# Shaping an antibody against a winged helix-turn-helix protein

Our target is a bacterial winged helix-turn-helix domain-containing protein, and our binder is an antibody Fv.

Target sequence: MEHEIGEAAGQIWRWLEENGETTVARLKQDTKLTEPLVYMGIGWLAREGKIELIKDKRTVKVVLNRSRAA

Starting design: VH: QVQLVQSGAEVKKPGASVKVSCKASGYTFTSYAIHWVRQAPGQGLEWMGYISSNGGRTKYAQNFQDRVTMTRDTSISTAYMELSRLRSDDTAVYYCARYGGGEPGPSFDYWGQGTTVTVSS VL: DIVMSQSPSSLSASVGDRVTITCKSSQSVDFLGGLATFLAWYQQKPGKSPKLLIYWASRRESGVPDRFSGSGSGTDFTLTISSLQPEDFATYYCQQMYRGYTFGQGTKLEIK

Backbone model:
Amino acid sequence: MEHEIGEAAGQIWRWLEENGETTVARLKQDTKLTEPLVYMGIGWLAREGKIELIKDKRTVKVVLNRSRAA
Amino acid sequence: QVQLVQSGAEVKKPGASVKVSCKASGYTFTSYAIHWVRQAPGQGLEWMGYISSNGGRTKYAQNFQDRVTMTRDTSISTAYMELSRLRSDDTAVYYCARYGGGEPGPSFDYWGQGTTVTVSS
Amino acid sequence: DIVMSQSPSSLSASVGDRVTITCKSSQSVDFLGGLATFLAWYQQKPGKSPKLLIYWASRRESGVPDRFSGSGSGTDFTLTISSLQPEDFATYYCQQMYRGYTFGQGTKLEIK
Repeated sequence: MEHEIGEAAGQIWRWLEENGETTVARLKQDTKLTEPLVYMGIGWLAREGKIELIKDKRTVKVVLNRSRAA
Repeated sequence: QVQLVQSGAEVKKPGASVKVSCKASGYTFTSYAIHWVRQAPGQGLEWMGYISSNGGRTKYAQNFQDRVTMTRDTSISTAYMELSRLRSDDTAVYYCARYGGGEPGPSFDYWGQGTTVTVSS
Repeated sequence: DIVMSQSPSSLSASVGDRVTITCKSSQSVDFLGGLATFLAWYQQKPGKSPKLLIYWASRRESGVPDRFSGSGSGTDFTLTISSLQPEDFATYYCQQMYRGYTFGQGTKLEIK
């Protein structure tokens, strides 16, 4: 169970590294993760300080934290 | 039914350039990055770089940085790798591979058949 | 840069043998304290492109026989073939995808 959430977080993290910042909607579409796993993965990454969630007008952007080692 | 089909073998002289194509089918091309990996005769796999799923980013291995360009044309589901200023030690089989950062997970889950590039005087 | 080292470089074995190939990374390739591990294994037969066997260190790719298994974490990883078949004679590569996309040098498995 926790491995499934950790894998989703890992997939999102690698996606952001390769593709740059994105929206939650695009992340769901392009990672092929179920919507619950996208949100749980994003939540885990935010809790660990690996991403930021930035409100931009009517959307929420998902951005890698710059302090994360590449 | 995922398929990556690469262009045919090339014979080049030192100093020339080669452009290898990789045509994808059976999946949503814009959802996956394309990576390029080469293998010199009798040697292991050497990662060269990638072009991102949306085409906006590329990253190249350091030893190819100044000689390689990776592009994609989404209208025909095709990725390209161009290597310039060829040397004899660029003789290798060049593979494209799909990177599944989403599904099945971080891996090169499908590979093209390979393109042999021979560089000889 | 994460260096991947495989051992042995080559080995000979008989059909039916249990085979173990190891892969060691110069840095941990675990993510989030080991919730996920960015390690894959590939099989390559002469004249063919590589084929994905294992991802997430231990997850078997669809269509891969269950005699193939992956294990390990951190820096130490193992591919095991529980009962070697004639079609398993090939070269095997590990790959990390934590920082960069580095392959091990390969392990050639030959028939004894």

Residues are numbered sequentially along each chain, not by an antibody convention. Every structure and every effect on binding here is a computed prediction, not a measurement.

The starting design sits mostly against helices. Light-chain F31, L32, L35 and F38 cover a largely hydrophobic surface that includes target G10, W13, W44 and L45. Light-chain R59 forms a salt bridge with target E7, while light-chain Y101 hydrogen-bonds to target R14 and E18. Heavy-chain Y50 and Y99 also rest against that glutamate, and CDR-H2 meets target N19.

## Around target E18 and E7

Problem: Would ordering heavy-chain G101→E with light-chain Y101→F give us a better binder?

Solution: No, a worse one is predicted. The glycine only grazes target Q11, whereas the tyrosine hydrogen-bonds to target R14 and E18. Losing its hydroxyl may matter, but the variant has no reliably modelled pose, and we cannot separate the substitutions.

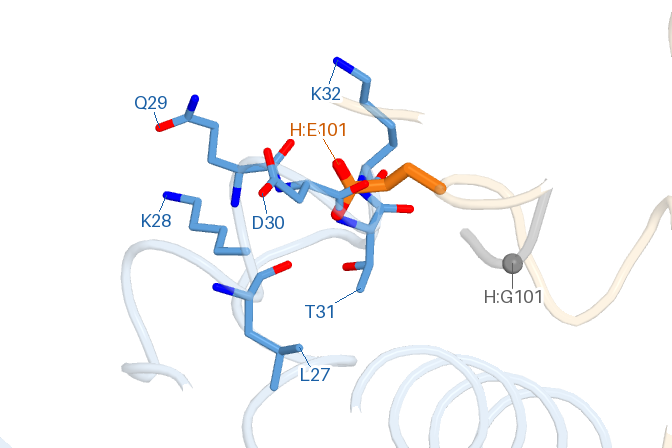
Heavy-chain G101→E is overlaid on the earlier pose near target L27 to K32, with the old residue gray, the new orange and the target blue. Only one of the repeated predictions is pictured each time, with dashes for its possible hydrogen bonds; the description keeps to bonds found in a majority of the models.

Problem: Would heavy-chain Y50→W with light-chain G100→A bind any differently from the running best?

Solution: Yes, more weakly, by prediction. Beforehand, the tyrosine lies against target E18 and the glycine brushes target R14. Both replacements add bulk, so crowding is conceivable, but the new complex is too uncertain to show it.

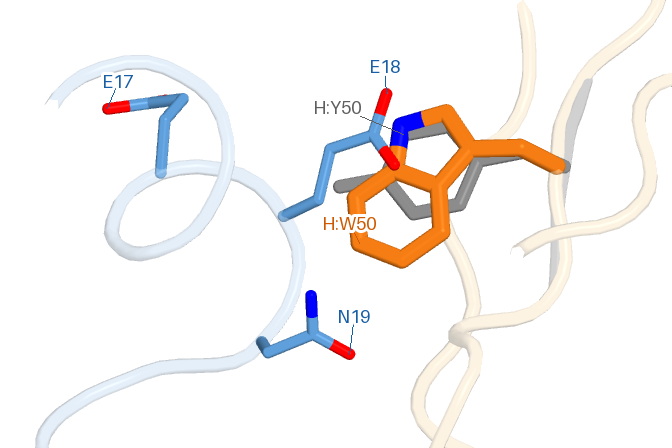
Heavy-chain Y50→W is overlaid on the earlier pose beside target E17, E18 and N19.

Problem: Would heavy-chain G102→Y with light-chain Y101→N strengthen the grip?

Solution: No, the predicted grip weakens. A large ring replaces a glycine skimming target Q11 and T31, while asparagine may be too short to keep the tyrosine's bonds to target R14 and E18. Without a trustworthy pose, either could be responsible.

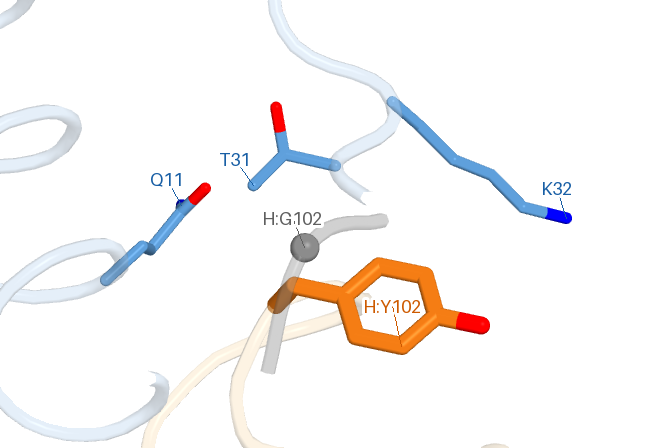
Heavy-chain G102→Y appears with target Q11, T31 and K32.

Problem: What do you predict light-chain R59→F and Y101→R do to complex formation?

Solution: It is predicted to be disfavoured. Phenylalanine cannot keep the salt bridge to target E7, and the incoming arginine, though complementary to target E18, might repel target R14. No dependable pose emerges to check this.

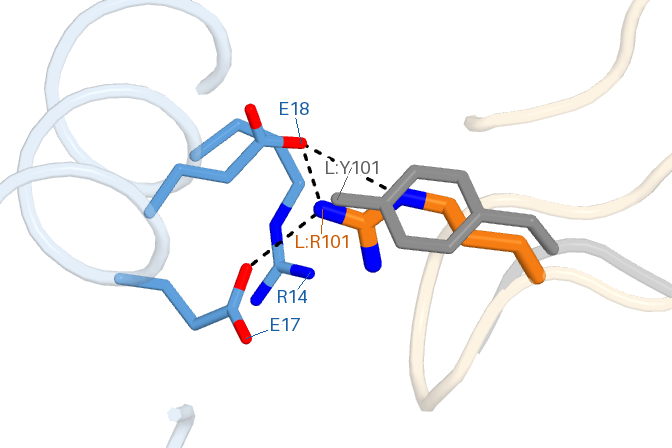
Light-chain Y101→R appears with target R14, E17 and E18.

Problem: Could you tell me whether light-chain R59→Q alone is likely to hurt the interaction?

Solution: Yes, it is expected to hurt. The variant's placement is uncertain, but neutral glutamine cannot form arginine's salt bridge with target E7, suggesting that the charge matters. The starting design remains the running best.

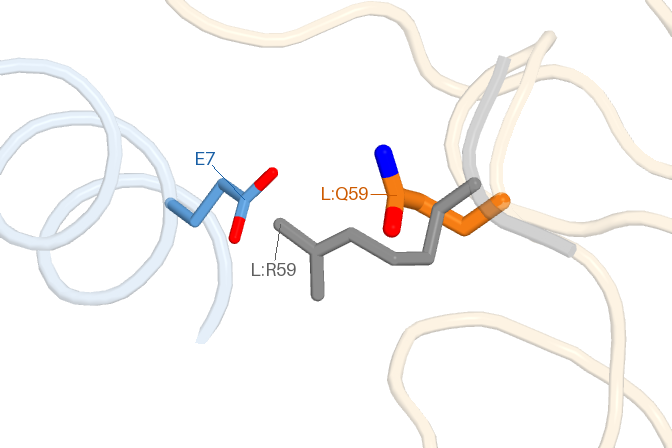
Light-chain R59→Q is shown beside target E7.

Problem: Would ordering heavy-chain Y99→R give us a better binder than we have now?

Solution: Yes, a better binder is predicted. Tyrosine merely rests against target E18, whereas arginine forms a salt bridge with it. Giving that carboxylate a positive partner plausibly explains the gain, and we carry the substitution forward.

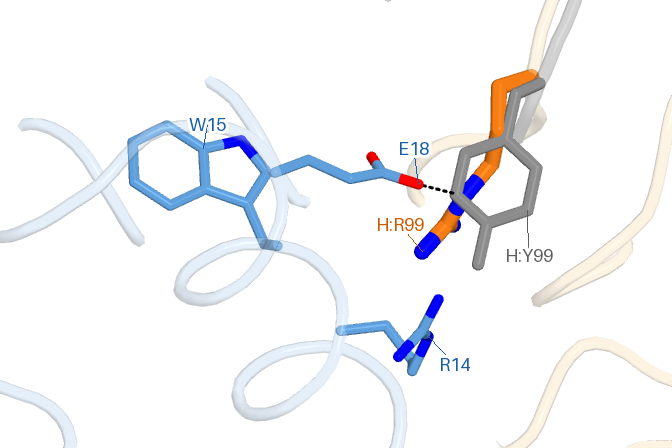
Heavy-chain Y99→R appears with target R14, W15 and E18.

## CDR-H3 and the light-chain loops

Problem: Would heavy-chain P106→L with light-chain A36→G change how tightly the antibody binds?

Solution: Yes, it is modelled as binding more weakly. Leucine leans on target R14, where proline only grazes target Q11. However, glycine gives up most of alanine's contact with target E7, and light-chain F31 loses target K50. Lost packing or more flexible loops may outweigh the new contact.

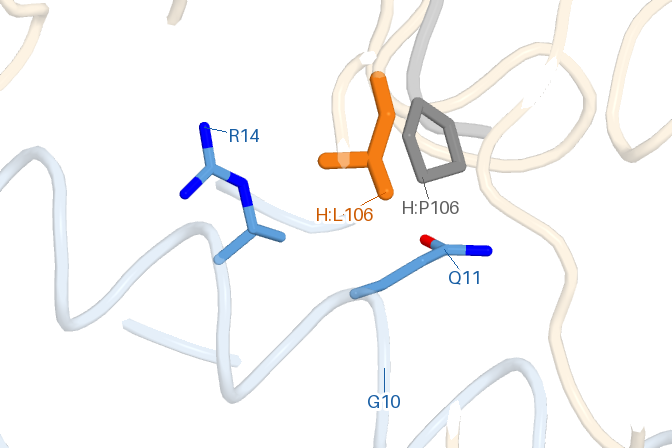
Heavy-chain P106→L is shown with target G10, Q11 and R14.

Problem: Would heavy-chain G102→R with light-chain L32→F tighten the hold?

Solution: No, the computed hold loosens. Arginine keeps glycine's backbone bond to target T31, adds a salt bridge to E4 and touches K32 and L33, but loses the backbone bond to target Q11. Phenylalanine, like leucine, meets target W44 and E48. Elsewhere, hydrogen bonds to target D30 and E18 disappear, as does packing against K50. A new salt bridge, then, guarantees nothing.

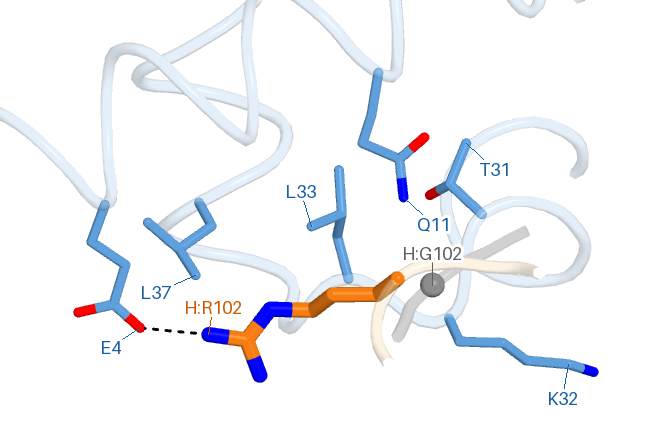
Heavy-chain G102→R appears among target E4, Q11, T31, K32, L33 and L37.

Problem: How do you expect light-chain S58→R and M97→T to affect complex formation?

Solution: It is predicted to be favoured. Arginine just reaches target H3, where serine has no steady contact, and threonine keeps methionine's backbone bond to target R14. These contacts explain little. The benefit may be indirect: heavy-chain R99 gains a hydrogen bond to target Q11 and light-chain R59 settles against target E7, although some other contacts go. Both substitutions join the running best.

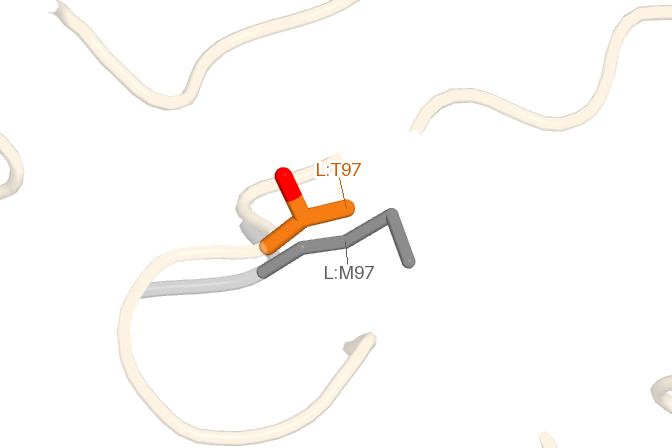
Light-chain M97→T is shown with no target residue near enough to draw.

Problem: Is heavy-chain G102→K likely to hurt the interaction?

Solution: Yes, the prediction is that it does. Lysine retains glycine's backbone bond to target T31 and adds packing against K32 and L33, while new hydrogen bonds appear elsewhere. The contacts do not explain this round; perhaps the loop needs a backbone shape that glycine adopts most easily.

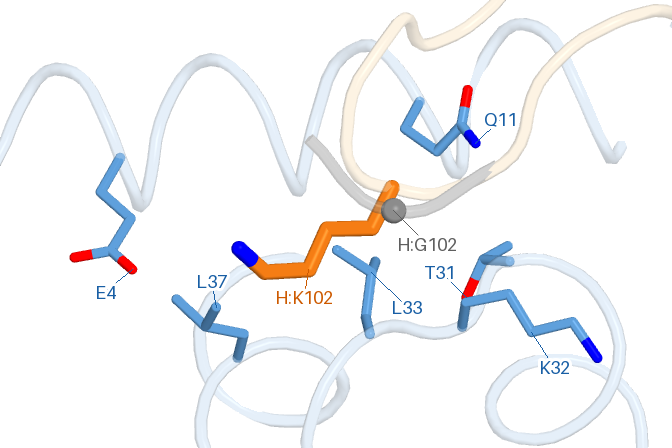
Heavy-chain G102→K appears among target E4, Q11, T31, K32, L33 and L37.

## Target N19 and the amino-terminal helix

Problem: Would ordering heavy-chain S52→N get us a better binder?

Solution: No, we expect a worse one. Serine and asparagine both hydrogen-bond to target N19, but neighbouring heavy-chain S53 loses its backbone bond to that residue. The larger side chain may nudge the loop out of position.

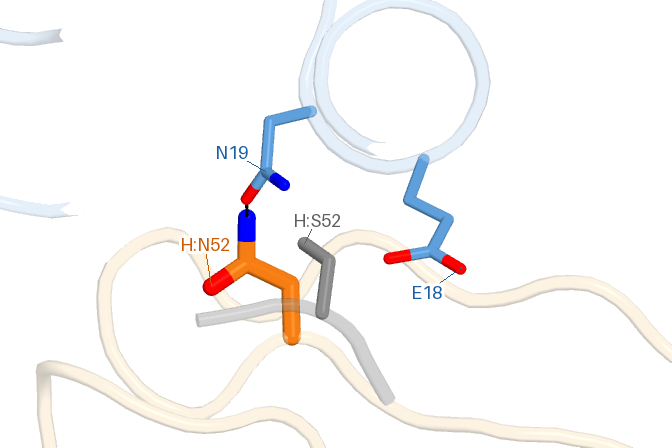
Heavy-chain S52→N is shown beside target E18 and N19.

Problem: Would heavy-chain P104→S with light-chain L35→H bind any differently from the running best?

Solution: Yes, more strongly, by prediction. Proline has no steady target contact, whereas serine's backbone bonds to target Q11, as does that of heavy-chain G100 now. Histidine keeps leucine's contacts with target E2, H3 and W44 and adds a hydrogen bond to E2. A freer backbone or a polar partner for that glutamate could each help, even though heavy-chain E103 now approaches the like-charged target E4. We keep both substitutions.

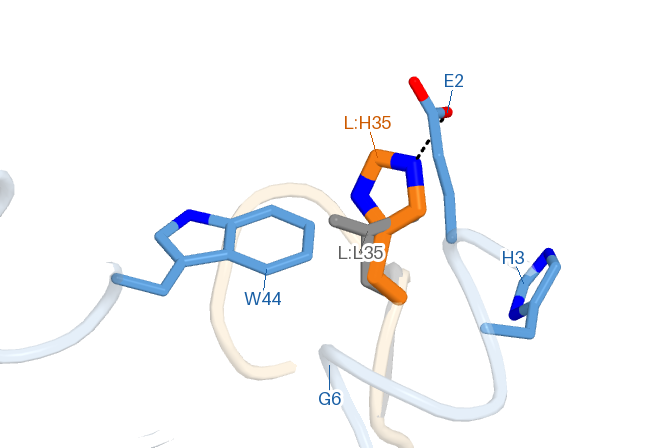
Light-chain L35→H appears with target E2, H3, G6 and W44.

Problem: Would heavy-chain Y50→R with light-chain R59→S strengthen the grip?

Solution: No, the modelled grip weakens. The new arginine lies against target E18 as tyrosine does, without forming a salt bridge, while serine gives up the bridge to target E7. Light-chain backbone bonds to target H3 and R14 also vanish. This fits the earlier suggestion that target E7 needs its positive partner, though this round does not isolate it.

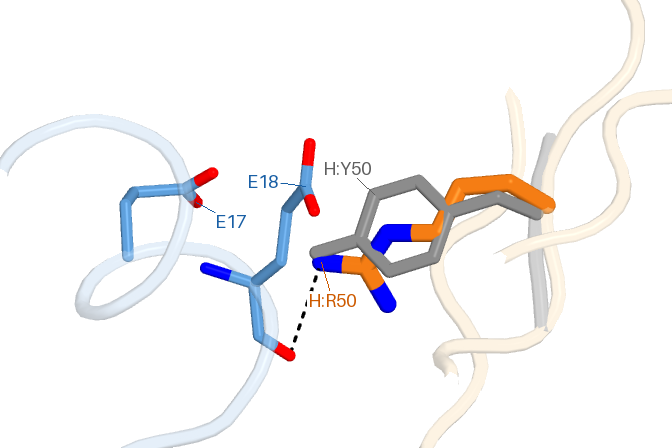
Heavy-chain Y50→R is shown beside target E17 and E18.

Problem: What is your prediction for complex formation with heavy-chain S53→I and light-chain F31→Y?

Solution: It is computed to be disfavoured. Isoleucine keeps the backbone bond to target N19 but, lacking a hydroxyl, loses serine's side-chain bond. Tyrosine covers the same target residues as phenylalanine, though its hydroxyl may suit that greasy surface poorly. Heavy-chain G100 also loses its bond to target Q11, so several causes are possible.

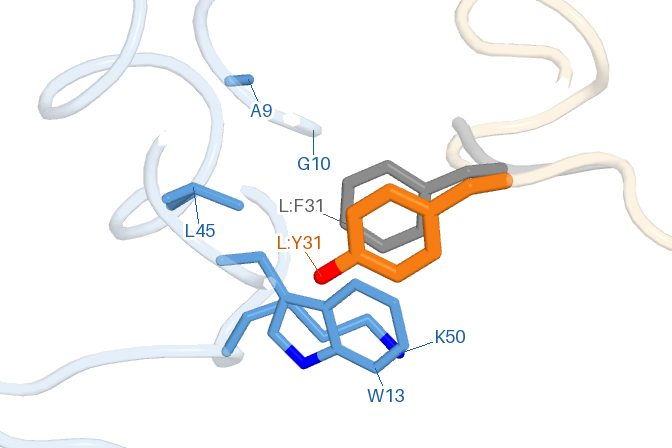
Light-chain F31→Y appears with target A9, G10, W13, L45 and K50.

Problem: Could you tell me whether heavy-chain R99→Y, restoring the starting residue, is likely to hurt?

Solution: Yes, it is predicted to hurt greatly. Tyrosine still touches target E18 but loses arginine's salt bridge there and its hydrogen bond to target Q11. Heavy-chain G100 and G102 lose their backbone bonds to Q11 too, suggesting that arginine helps seat the whole loop.

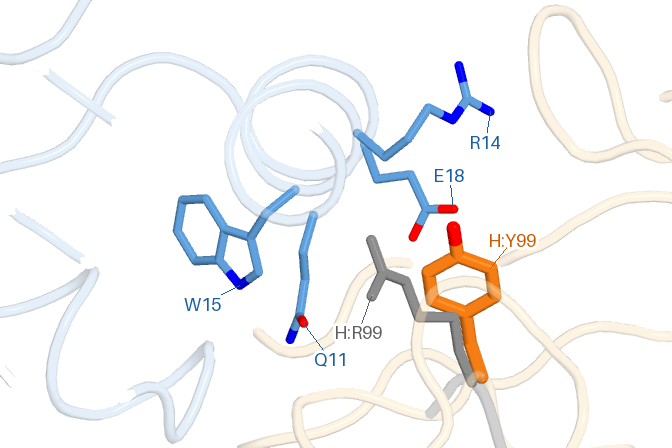
Heavy-chain R99→Y appears with target Q11, R14, W15 and E18.

## The whole interface

The best design carries heavy-chain Y99→R and P104→S with light-chain L35→H, S58→R and M97→T. It is predicted to bind far better than the start, with moderate confidence in the modelled interface.

Final design: VH: QVQLVQSGAEVKKPGASVKVSCKASGYTFTSYAIHWVRQAPGQGLEWMGYISSNGGRTKYAQNFQDRVTMTRDTSISTAYMELSRLRSDDTAVYYCARRGGGESGPSFDYWGQGTTVTVSS VL: DIVMSQSPSSLSASVGDRVTITCKSSQSVDFLGGHATFLAWYQQKPGKSPKLLIYWARRRESGVPDRFSGSGSGTDFTLTISSLQPEDFATYYCQQTYRGYTFGQGTKLEIK

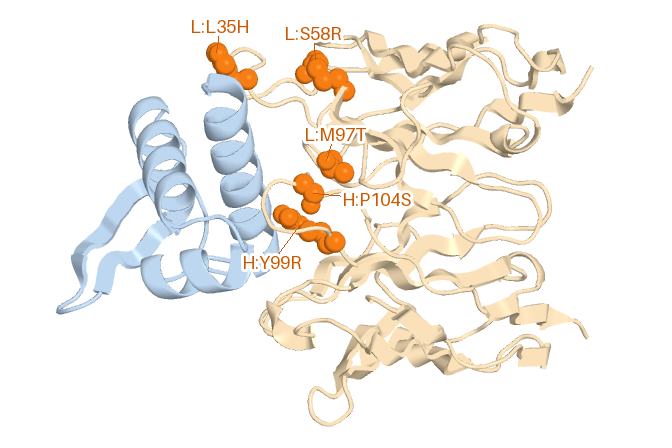
The final complex shows the target in pale blue and the binder in pale orange, with substituted side chains as orange spheres.

So what does this target want? Most clearly, the predictions favour arginine at heavy-chain 99, facing target E18 and Q11, and at light-chain 59, facing target E7. Single substitutions support both. They also favour small residues in the contacting loops: glycine at heavy-chain 102, beside target T31, and serine at heavy-chain 52, beside target N19.

Paired substitutions give more tentative support to hydrogen-bonding side chains at heavy-chain S53 and light-chain H35 and Y101, and to serine over proline at heavy-chain 104. Hydrophobic light-chain F31, L32 and F38 cover the surface around target W13 and W44 in both the starting and final models.

The predictions argue against removing either salt bridge, enlarging those small loop residues, or assuming that an added positive charge helps wherever a target glutamate lies nearby.